A binder for this BLUF domain-containing protein from Novosphingobium has to cover a surface that mixes oily and aromatic side chains with exposed backbone groups. Any polar group it takes away from water needs a new partner, and any hydrophobic side chain it offers has to fit the space available.

Target sequence: MTQPLYRSGLAGWLYASRCALPSAWAQRAVDDIVVKSIPRNASLEVTGALLFTGSRFVQFLEGPAESVVAIRQNILADRRHHDIVTFLSGGRAERIFSNWSLAYAGPSLFVADKIENLFHNGVHNTSEVIDLLEQFVIIAEANKP

Starting binder, a 63-residue minibinder: MIDFDDPNSIAGILLRKLIMSKRIAERVLKKNKKFKPGEIVTVEVNDKENGEILGKLKFEVPR

Backbone model:
């Protein structure tokens, strides 16, 4: 069986944009976006990931087409960013971020370069990803919604 | 349909960066069994040598 559960109704949207917020306020705004979007996306069966570079948003969303369209309309009207460019939209055969809703905010180009070098060379070996991550100290804590 | 299977396209590059955040989250959950489905986890990524915060990842633990 090669057809997905949501073949005609599963959609994806990948965009990038420029942050319109002063740098002093941007991280707080990203935290607020994440806190509000996680339950909204879950209720709409939308999964995906958000990246904030300190100056740009990059986001991929996937789910029922009606849900993706509704969220896209809200994002396009959001005054916290501008110069929104769509890189990918339309129907999808299967989810990339099944059961995940993630946001990453990382102003450091250092992390981006190291991760990009891994993918640019076409290396997807779990051991190599773990070796790269060992160059960083990772601290994880649970927060109440 | 959308022709984005080229790993060197802008779309492919951006998507791979987003996928890396999922791989980090998967590793965190593998190493930290204390987190429960539905919890929102915050992960700090720090430089090992100088301790500066390089980024933060937030995610909901999958159900």
């Amino acid at each position: 069986m090669t057809q997905p559960l949501y073949r005609s109704g599963l959609a994806g949207w990948l965009y990038a944009s420029r942050c319109a917020l002063p740098s002093a306020w941007a991280q707080r705004a990203v935290d607020d976006i994440v806190v509000k979007s996680i339950p909204r996306n879950a209720s709409l069966e939308v999964t995906g990931a958000l990246l904030f570079t300190g100056s740009r948003f990059v986001q991929f969303l996937e789910g029922p087409a009606e849900s993706v369209v509704a969220i896209r309309q809200n994002i396009l009207a959001d005054r916290r960013h501008h110069d929104i460019v769509t890189f990918l939209s339309g129907g999808r055969a299967e989810r990339i971020f099944s059961n995940w809703s993630l946001a990453y905010a990382g102003p450091s180009l250092f992390v981006a370069d190291k991760i990009e070098n891994l993918f640019h060379n076409g290396v997807h070996n779990t051991s190599e990803v773990i070796d790269l991550l060992e160059q960083f100290v990772i601290i994880a804590e649970a927060n109440k919604p | 349909m959308i022709d984005f299977d080229d790993p060197n396209s802008i779309a492919g590059i951006l998507l791979r960066k987003l996928i890396m955040s999922k791989r980090i989250a998967e590793r965190v959950l593998k190493k930290n069994k204390k987190f429960k489905p539905g919890e929102i986890v915050t992960v700090e990524v720090n430089d090992k040598e100088n301790g500066e915060i390089l980024g933060k990842l937030k995610f909901e633990v999958p159900r």

All structures and outcomes here came from structure prediction, so real binding could differ. The starting model laid the binder's helix across the target's hydrophobic residues and paired its two strands with target backbone. Each mutant was compared with the reference, meaning the best design up to that point.

The first mutant combined I24V, V45I, I53L and P62K, and it ranked lower than the starting design. On the first strand, I45 added target V111 to its contact with target F136, while the shorter V24 lost its light touch on target L133. K62 hydrogen-bonded to target S101 but gave up the proline's packing on W100, and the binder's E60 lost its backbone bond to S101. That rearrangement may have been costly, although no mutation was isolated.

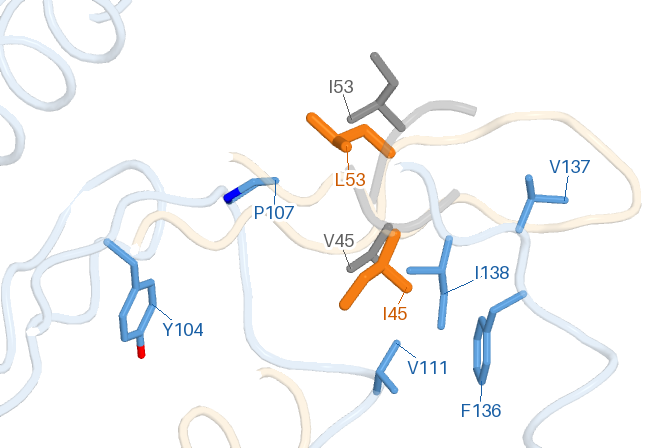
V45I and I53L near target P107, V111 and F136, with old side chains in gray, new ones in orange and target residues in blue. Here and below, any dashes link polar atoms that lie close in one sampled model; the description keeps to bonds found in a majority of the models.

With F4V, R16L, N46I and P62M, predicted affinity was lower. V4 lost the phenylalanine's packing on target L88 and R92. In the helix, L16 traded a salt bridge to target E116 for contacts with F119, V123 and T126. I46 added packing on target V137 and I139, and M62 added target S101. Apparently the extra packing did not make up for the losses.

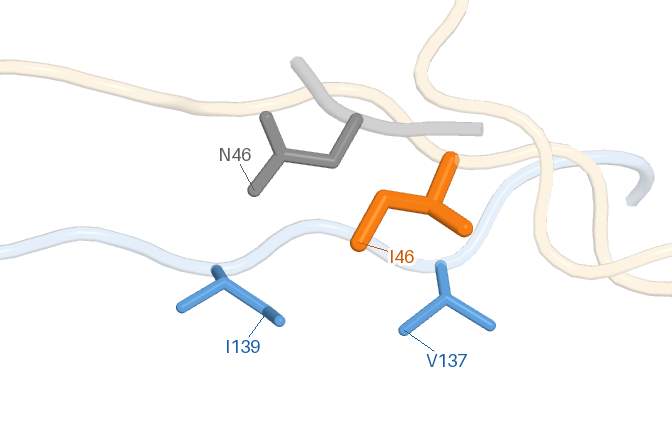
N46I beside target V137 and I139.

A25E on its own scored far below the reference. The helix alanine had packed on target W100, and the mutant could not be placed reliably on the target. A likely explanation is that glutamate brought both bulk and charge into a tight, nonpolar spot.

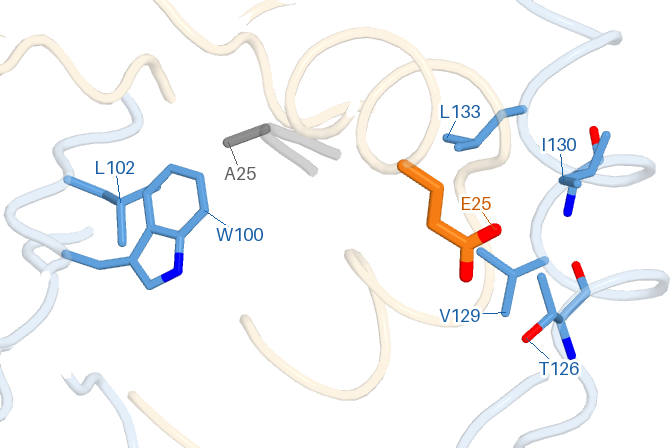
A25E laid onto the earlier design's pose, near target W100, L102 and L133.

D47S, K56F, F59E and P62I together made the modelled interaction much weaker, and no dependable complex emerged. On the second strand, F59 had packed on target W100 and L102, so putting a carboxylate there is a natural suspect. However, P62 had also contacted W100, and K56 had paired with the backbone of target A105.

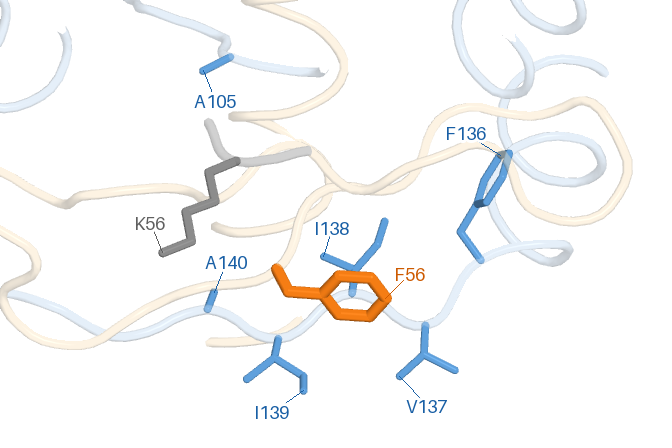
K56F laid onto the earlier design's pose, near target A105 and residues F136 to A140.

The mutant carrying L18Y, K22E, I24K and I40T ranked far lower, with an uncertain binding mode. L18 had sat among target A49, L50, L51, V58, Q59 and F60, and K22 had hydrogen-bonded to the backbone of target I96. Enlarging the first or reversing the charge of the second could each have disrupted the helix's fit.

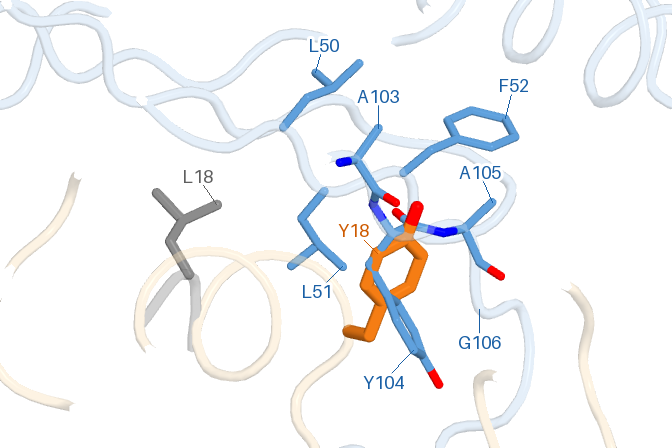
L18Y laid onto the earlier design's pose, near target L50, L51 and Y104.

K22W alone lowered predicted affinity and also left the placement in doubt. Lysine had done two jobs, packing on target F97 and W100 while bonding to the I96 backbone. Its flexible carbon chain and polar tip suit that combination, which a rigid indole probably could not reproduce.

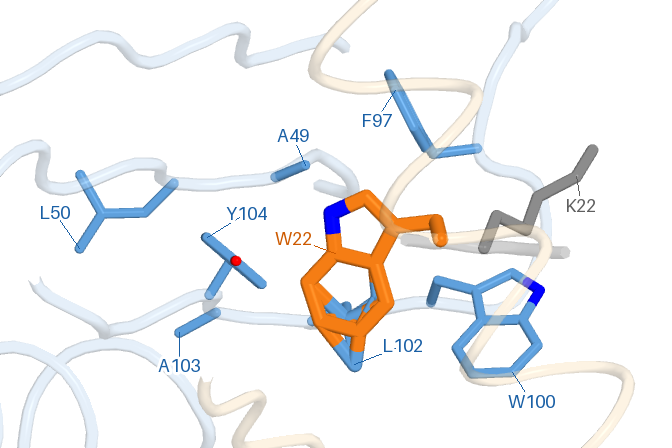
K22W near target F97, W100 and L102.

E60P scored below the reference. The strand residue still packed on target I38, but its backbone hydrogen bond with target S101 disappeared and the binder shifted, losing the salt bridge from its R16 to target E116. Proline has no amide hydrogen and restricts the backbone, so it plausibly disturbed the strand pairing.

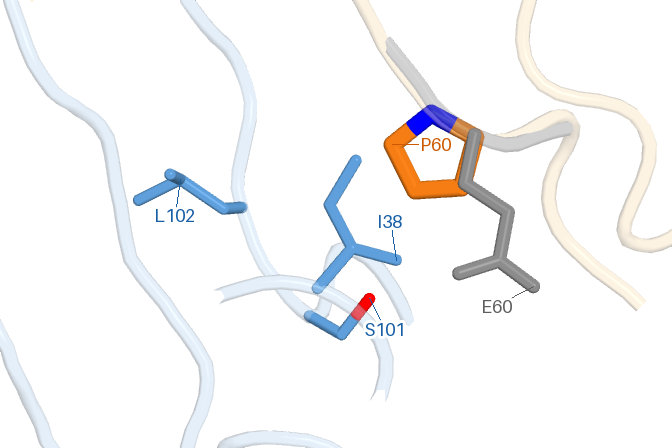
E60P near target I38, S101 and L102, with the old binder laid onto the new pose.

S21I raised predicted affinity and became the reference. The helix serine had only grazed target A49, L102 and Y104, whereas isoleucine packed on L51, A103, Y104 and A105. The binder's K56 and K58 also formed backbone bonds with target G106 and Y104, although its R27 and L29 lost packing. The larger nonpolar side chain seems to have filled an underused space between the helix and the target's strands.

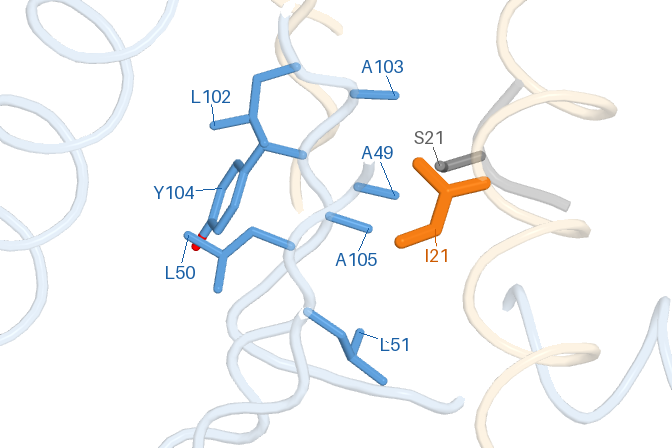
S21I among target L51, A103, Y104 and A105.

K34N, made on this new background, left the ranking essentially unchanged. Neither side chain at this loop position held a lasting contact with the target.

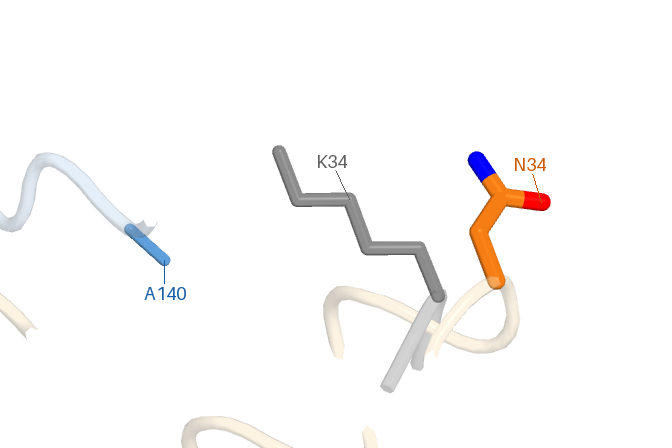
K34N with target A140.

L54V scored about level with the reference. The shorter strand residue gave up packing on target F110 and gained backbone hydrogen bonding with S108, perhaps an even trade. Leucine was kept.

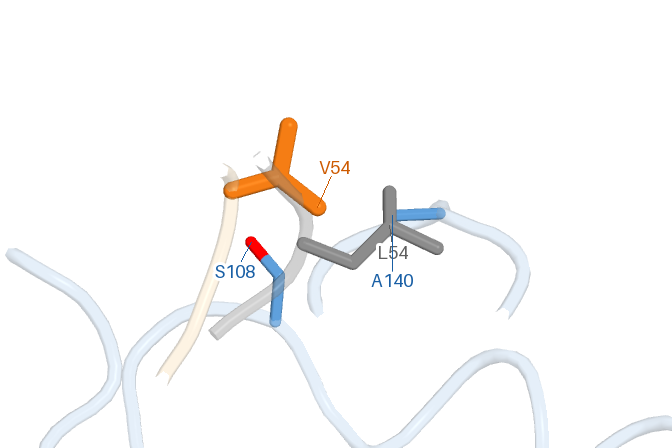
L54V near target S108 and A140, with the old binder laid onto the new pose.

With K17L, K31E, D47L and K58I, the modelled interaction got stronger, and all four were carried forward. In the helix, L17 packed on target L133 where lysine had made no stable contact. In a loop, L47 packed on target F110 and F136, whereas aspartate had only brushed F110. I58 kept its packing on target V34 and Y104 and its backbone bond to Y104, and added D31. Position 31 of the binder stayed out of contact.

The binder also shifted, bringing its I10 onto target L118 and F119 and its I13 onto L118. Replacing charges with hydrocarbon beside a hydrophobic surface is a reasonable explanation for the gain, but the credit belongs to the set.

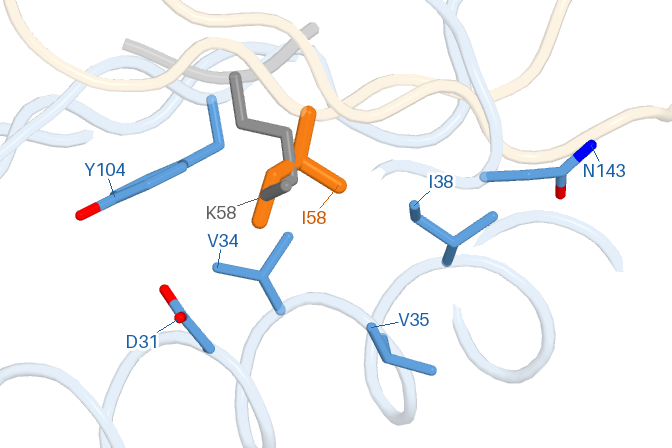
K58I near target D31, V34 and Y104.

Predicted affinity was much lower with S9L, L14I, E26I and F59W. Binder residue 14 kept target F87 and picked up the target's own L14, but lost V58, L118 and F119. I26 only skimmed target W100, W59 still packed on it, and L9 found no partner. The pose moved, and the binder's I21 lost target L51. Isoleucine branches closer to the backbone than leucine, so a poorer fit at 14 may have contributed.

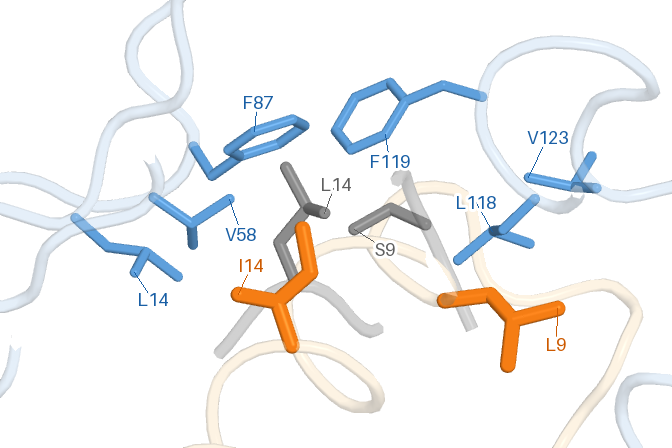
L14I and S9L near target V58, F87, L118, F119 and V123.

I24L made no real difference to predicted affinity. Both isomers packed on target F136, suggesting that this helix position was less particular about shape.

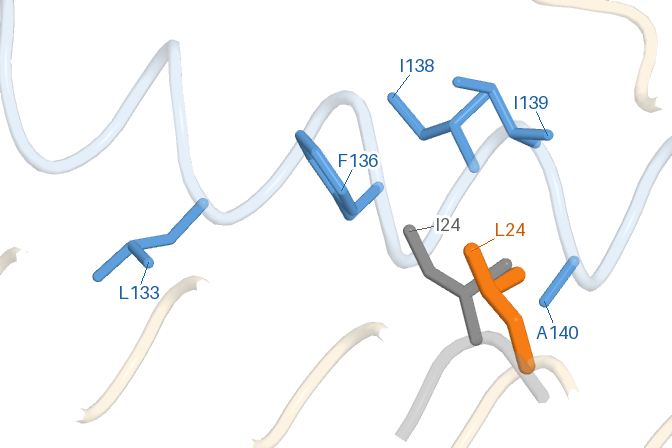
I24L near target L133 and F136.

A11Y, I19W, I24L and E26R together ranked alongside the reference. Y11 packed on target L88 in place of F87, L24 moved to target V137 and A140, and R26 kept the contact with target W100. Despite its size, W19 made only marginal contact with target I96 and F97, where isoleucine had packed.

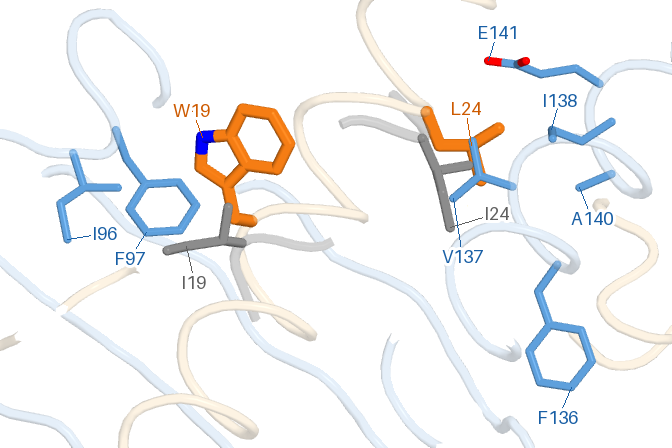
I24L and I19W near target I96, F97, V137 and A140.

After I53Y, the modelled interaction was about as strong as before. The loop residue went from grazing target S108 to forming a backbone hydrogen bond with it, but the ring gained no packing partner.

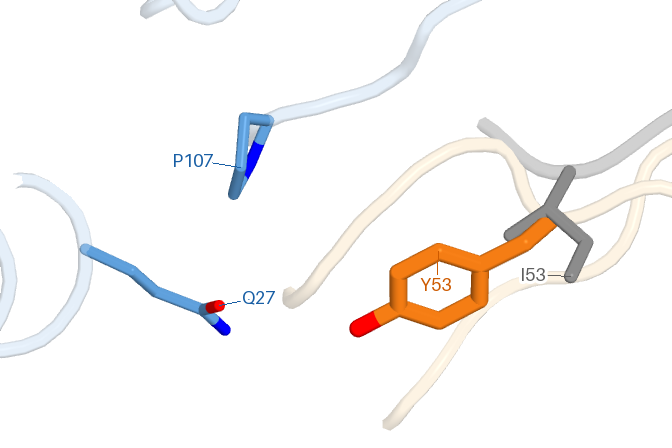
I53Y near target Q27 and P107.

E60K also scored on a par with the reference. Lysine packed on target I38 as glutamate had, so the sign of the charge appeared to matter little here.

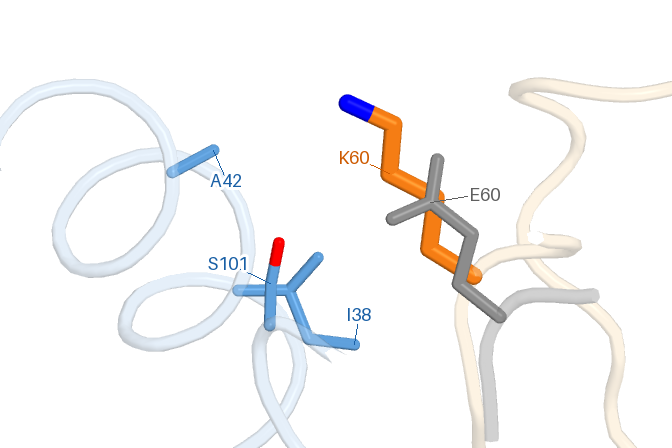
E60K near target I38, A42 and S101.

The combination of F4L, L18V, I53L and K56R left predicted affinity roughly where it was. V18 retained only target V58 from the leucine's broad set of contacts. L4 picked up target L88, L53 still grazed target S108, and R56 preserved the salt bridge to target D31 and the backbone bond to G106. The contacts do not readily explain why so much lost packing cost so little.

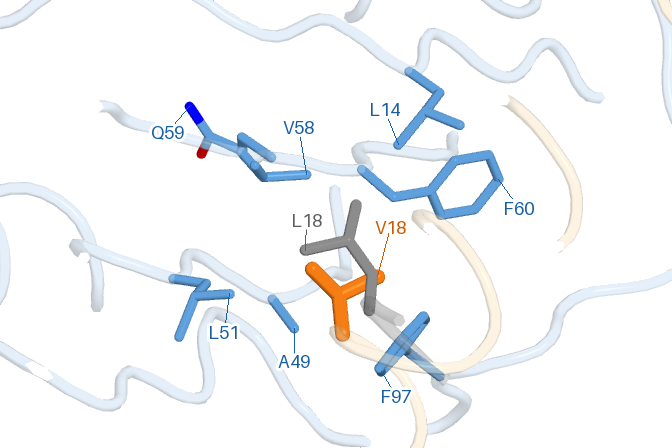
L18V among target A49, V58, Q59 and F60.

I10R, L18Y, E26L and I53Y gave a mutant that ranked far lower. R10 kept its contacts with target F87, L118 and F119, but put a charge against them. Y18 reached target L51 and F97 and hydrogen-bonded to the V58 and Q59 backbone, while the binder's I19 lost F97 and its I21 lost L51 and A103. L26 stayed on target W100, and I53Y had been neutral alone. Crowding by tyrosine would fit both mutants that carried it, though the arginine could also have been responsible.

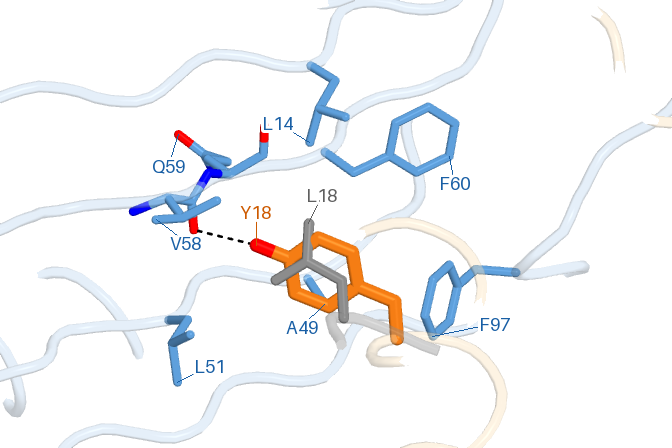
L18Y among target A49, L51, V58, Q59, F60 and F97.

K34Y did not appreciably alter the ranking. Like lysine and asparagine at this loop position, tyrosine made no persistent contact with the target.

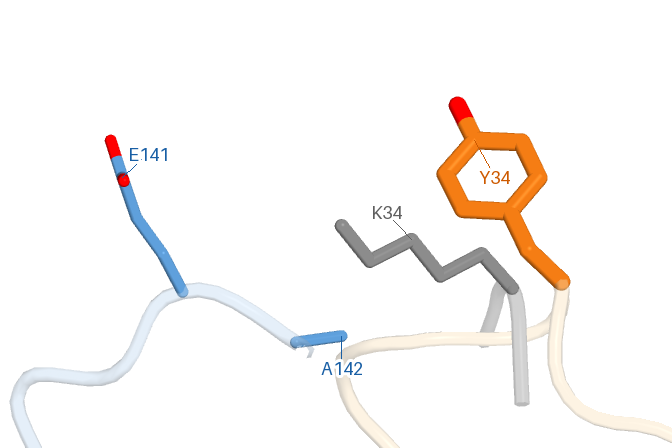
K34Y with target E141 and A142.

The best design overall carried S21I together with K17L, K31E, D47L and K58I. It ranked far higher than the starting binder, and its interface was predicted with confidence.

Final sequence: MIDFDDPNSIAGILLRLLIMIKRIAERVLKENKKFKPGEIVTVEVNLKENGEILGKLIFEVPR

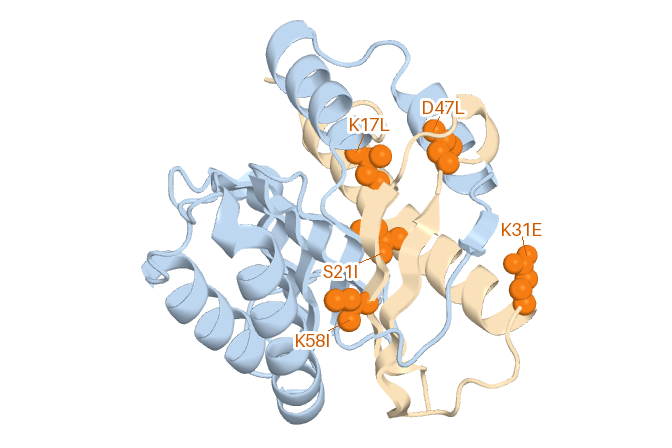
The final complex, with the target in pale blue, the binder in pale orange and side chains that differ from the start as orange spheres.

For this target, the predictions favor a helix with a well-fitted aliphatic face. The binder's I10, I13 and L14 covered the patch around target F87, L118 and F119, L17 met target L133, and L18 sat against target V58 and F60. The clearest single gain came from isoleucine at 21, against target L51 and A103 to A105. Beside target W100, the models favor a small residue at binder position 25 and lysine at 22, which could pack and hydrogen-bond at once.

Outside the helix, they favor leucine at 47 against target F110 and F136, and isoleucine at 58 against target V34 and Y104, though these were tested only as part of a set. The second strand paired with the backbone of target Y104 and G106, with a positive residue at 56 facing target D31.

The predictions argue against glutamate at binder position 25, tryptophan at 22 and proline at 60. Tyrosine at 18 and replacements of L14, F59 or P62 appeared only in lower-ranking combinations, so they call for caution without being individually to blame. Positions 34 and 53, conservative swaps at 24 and 54, and the charge at 60 offered room for variation with little predicted effect.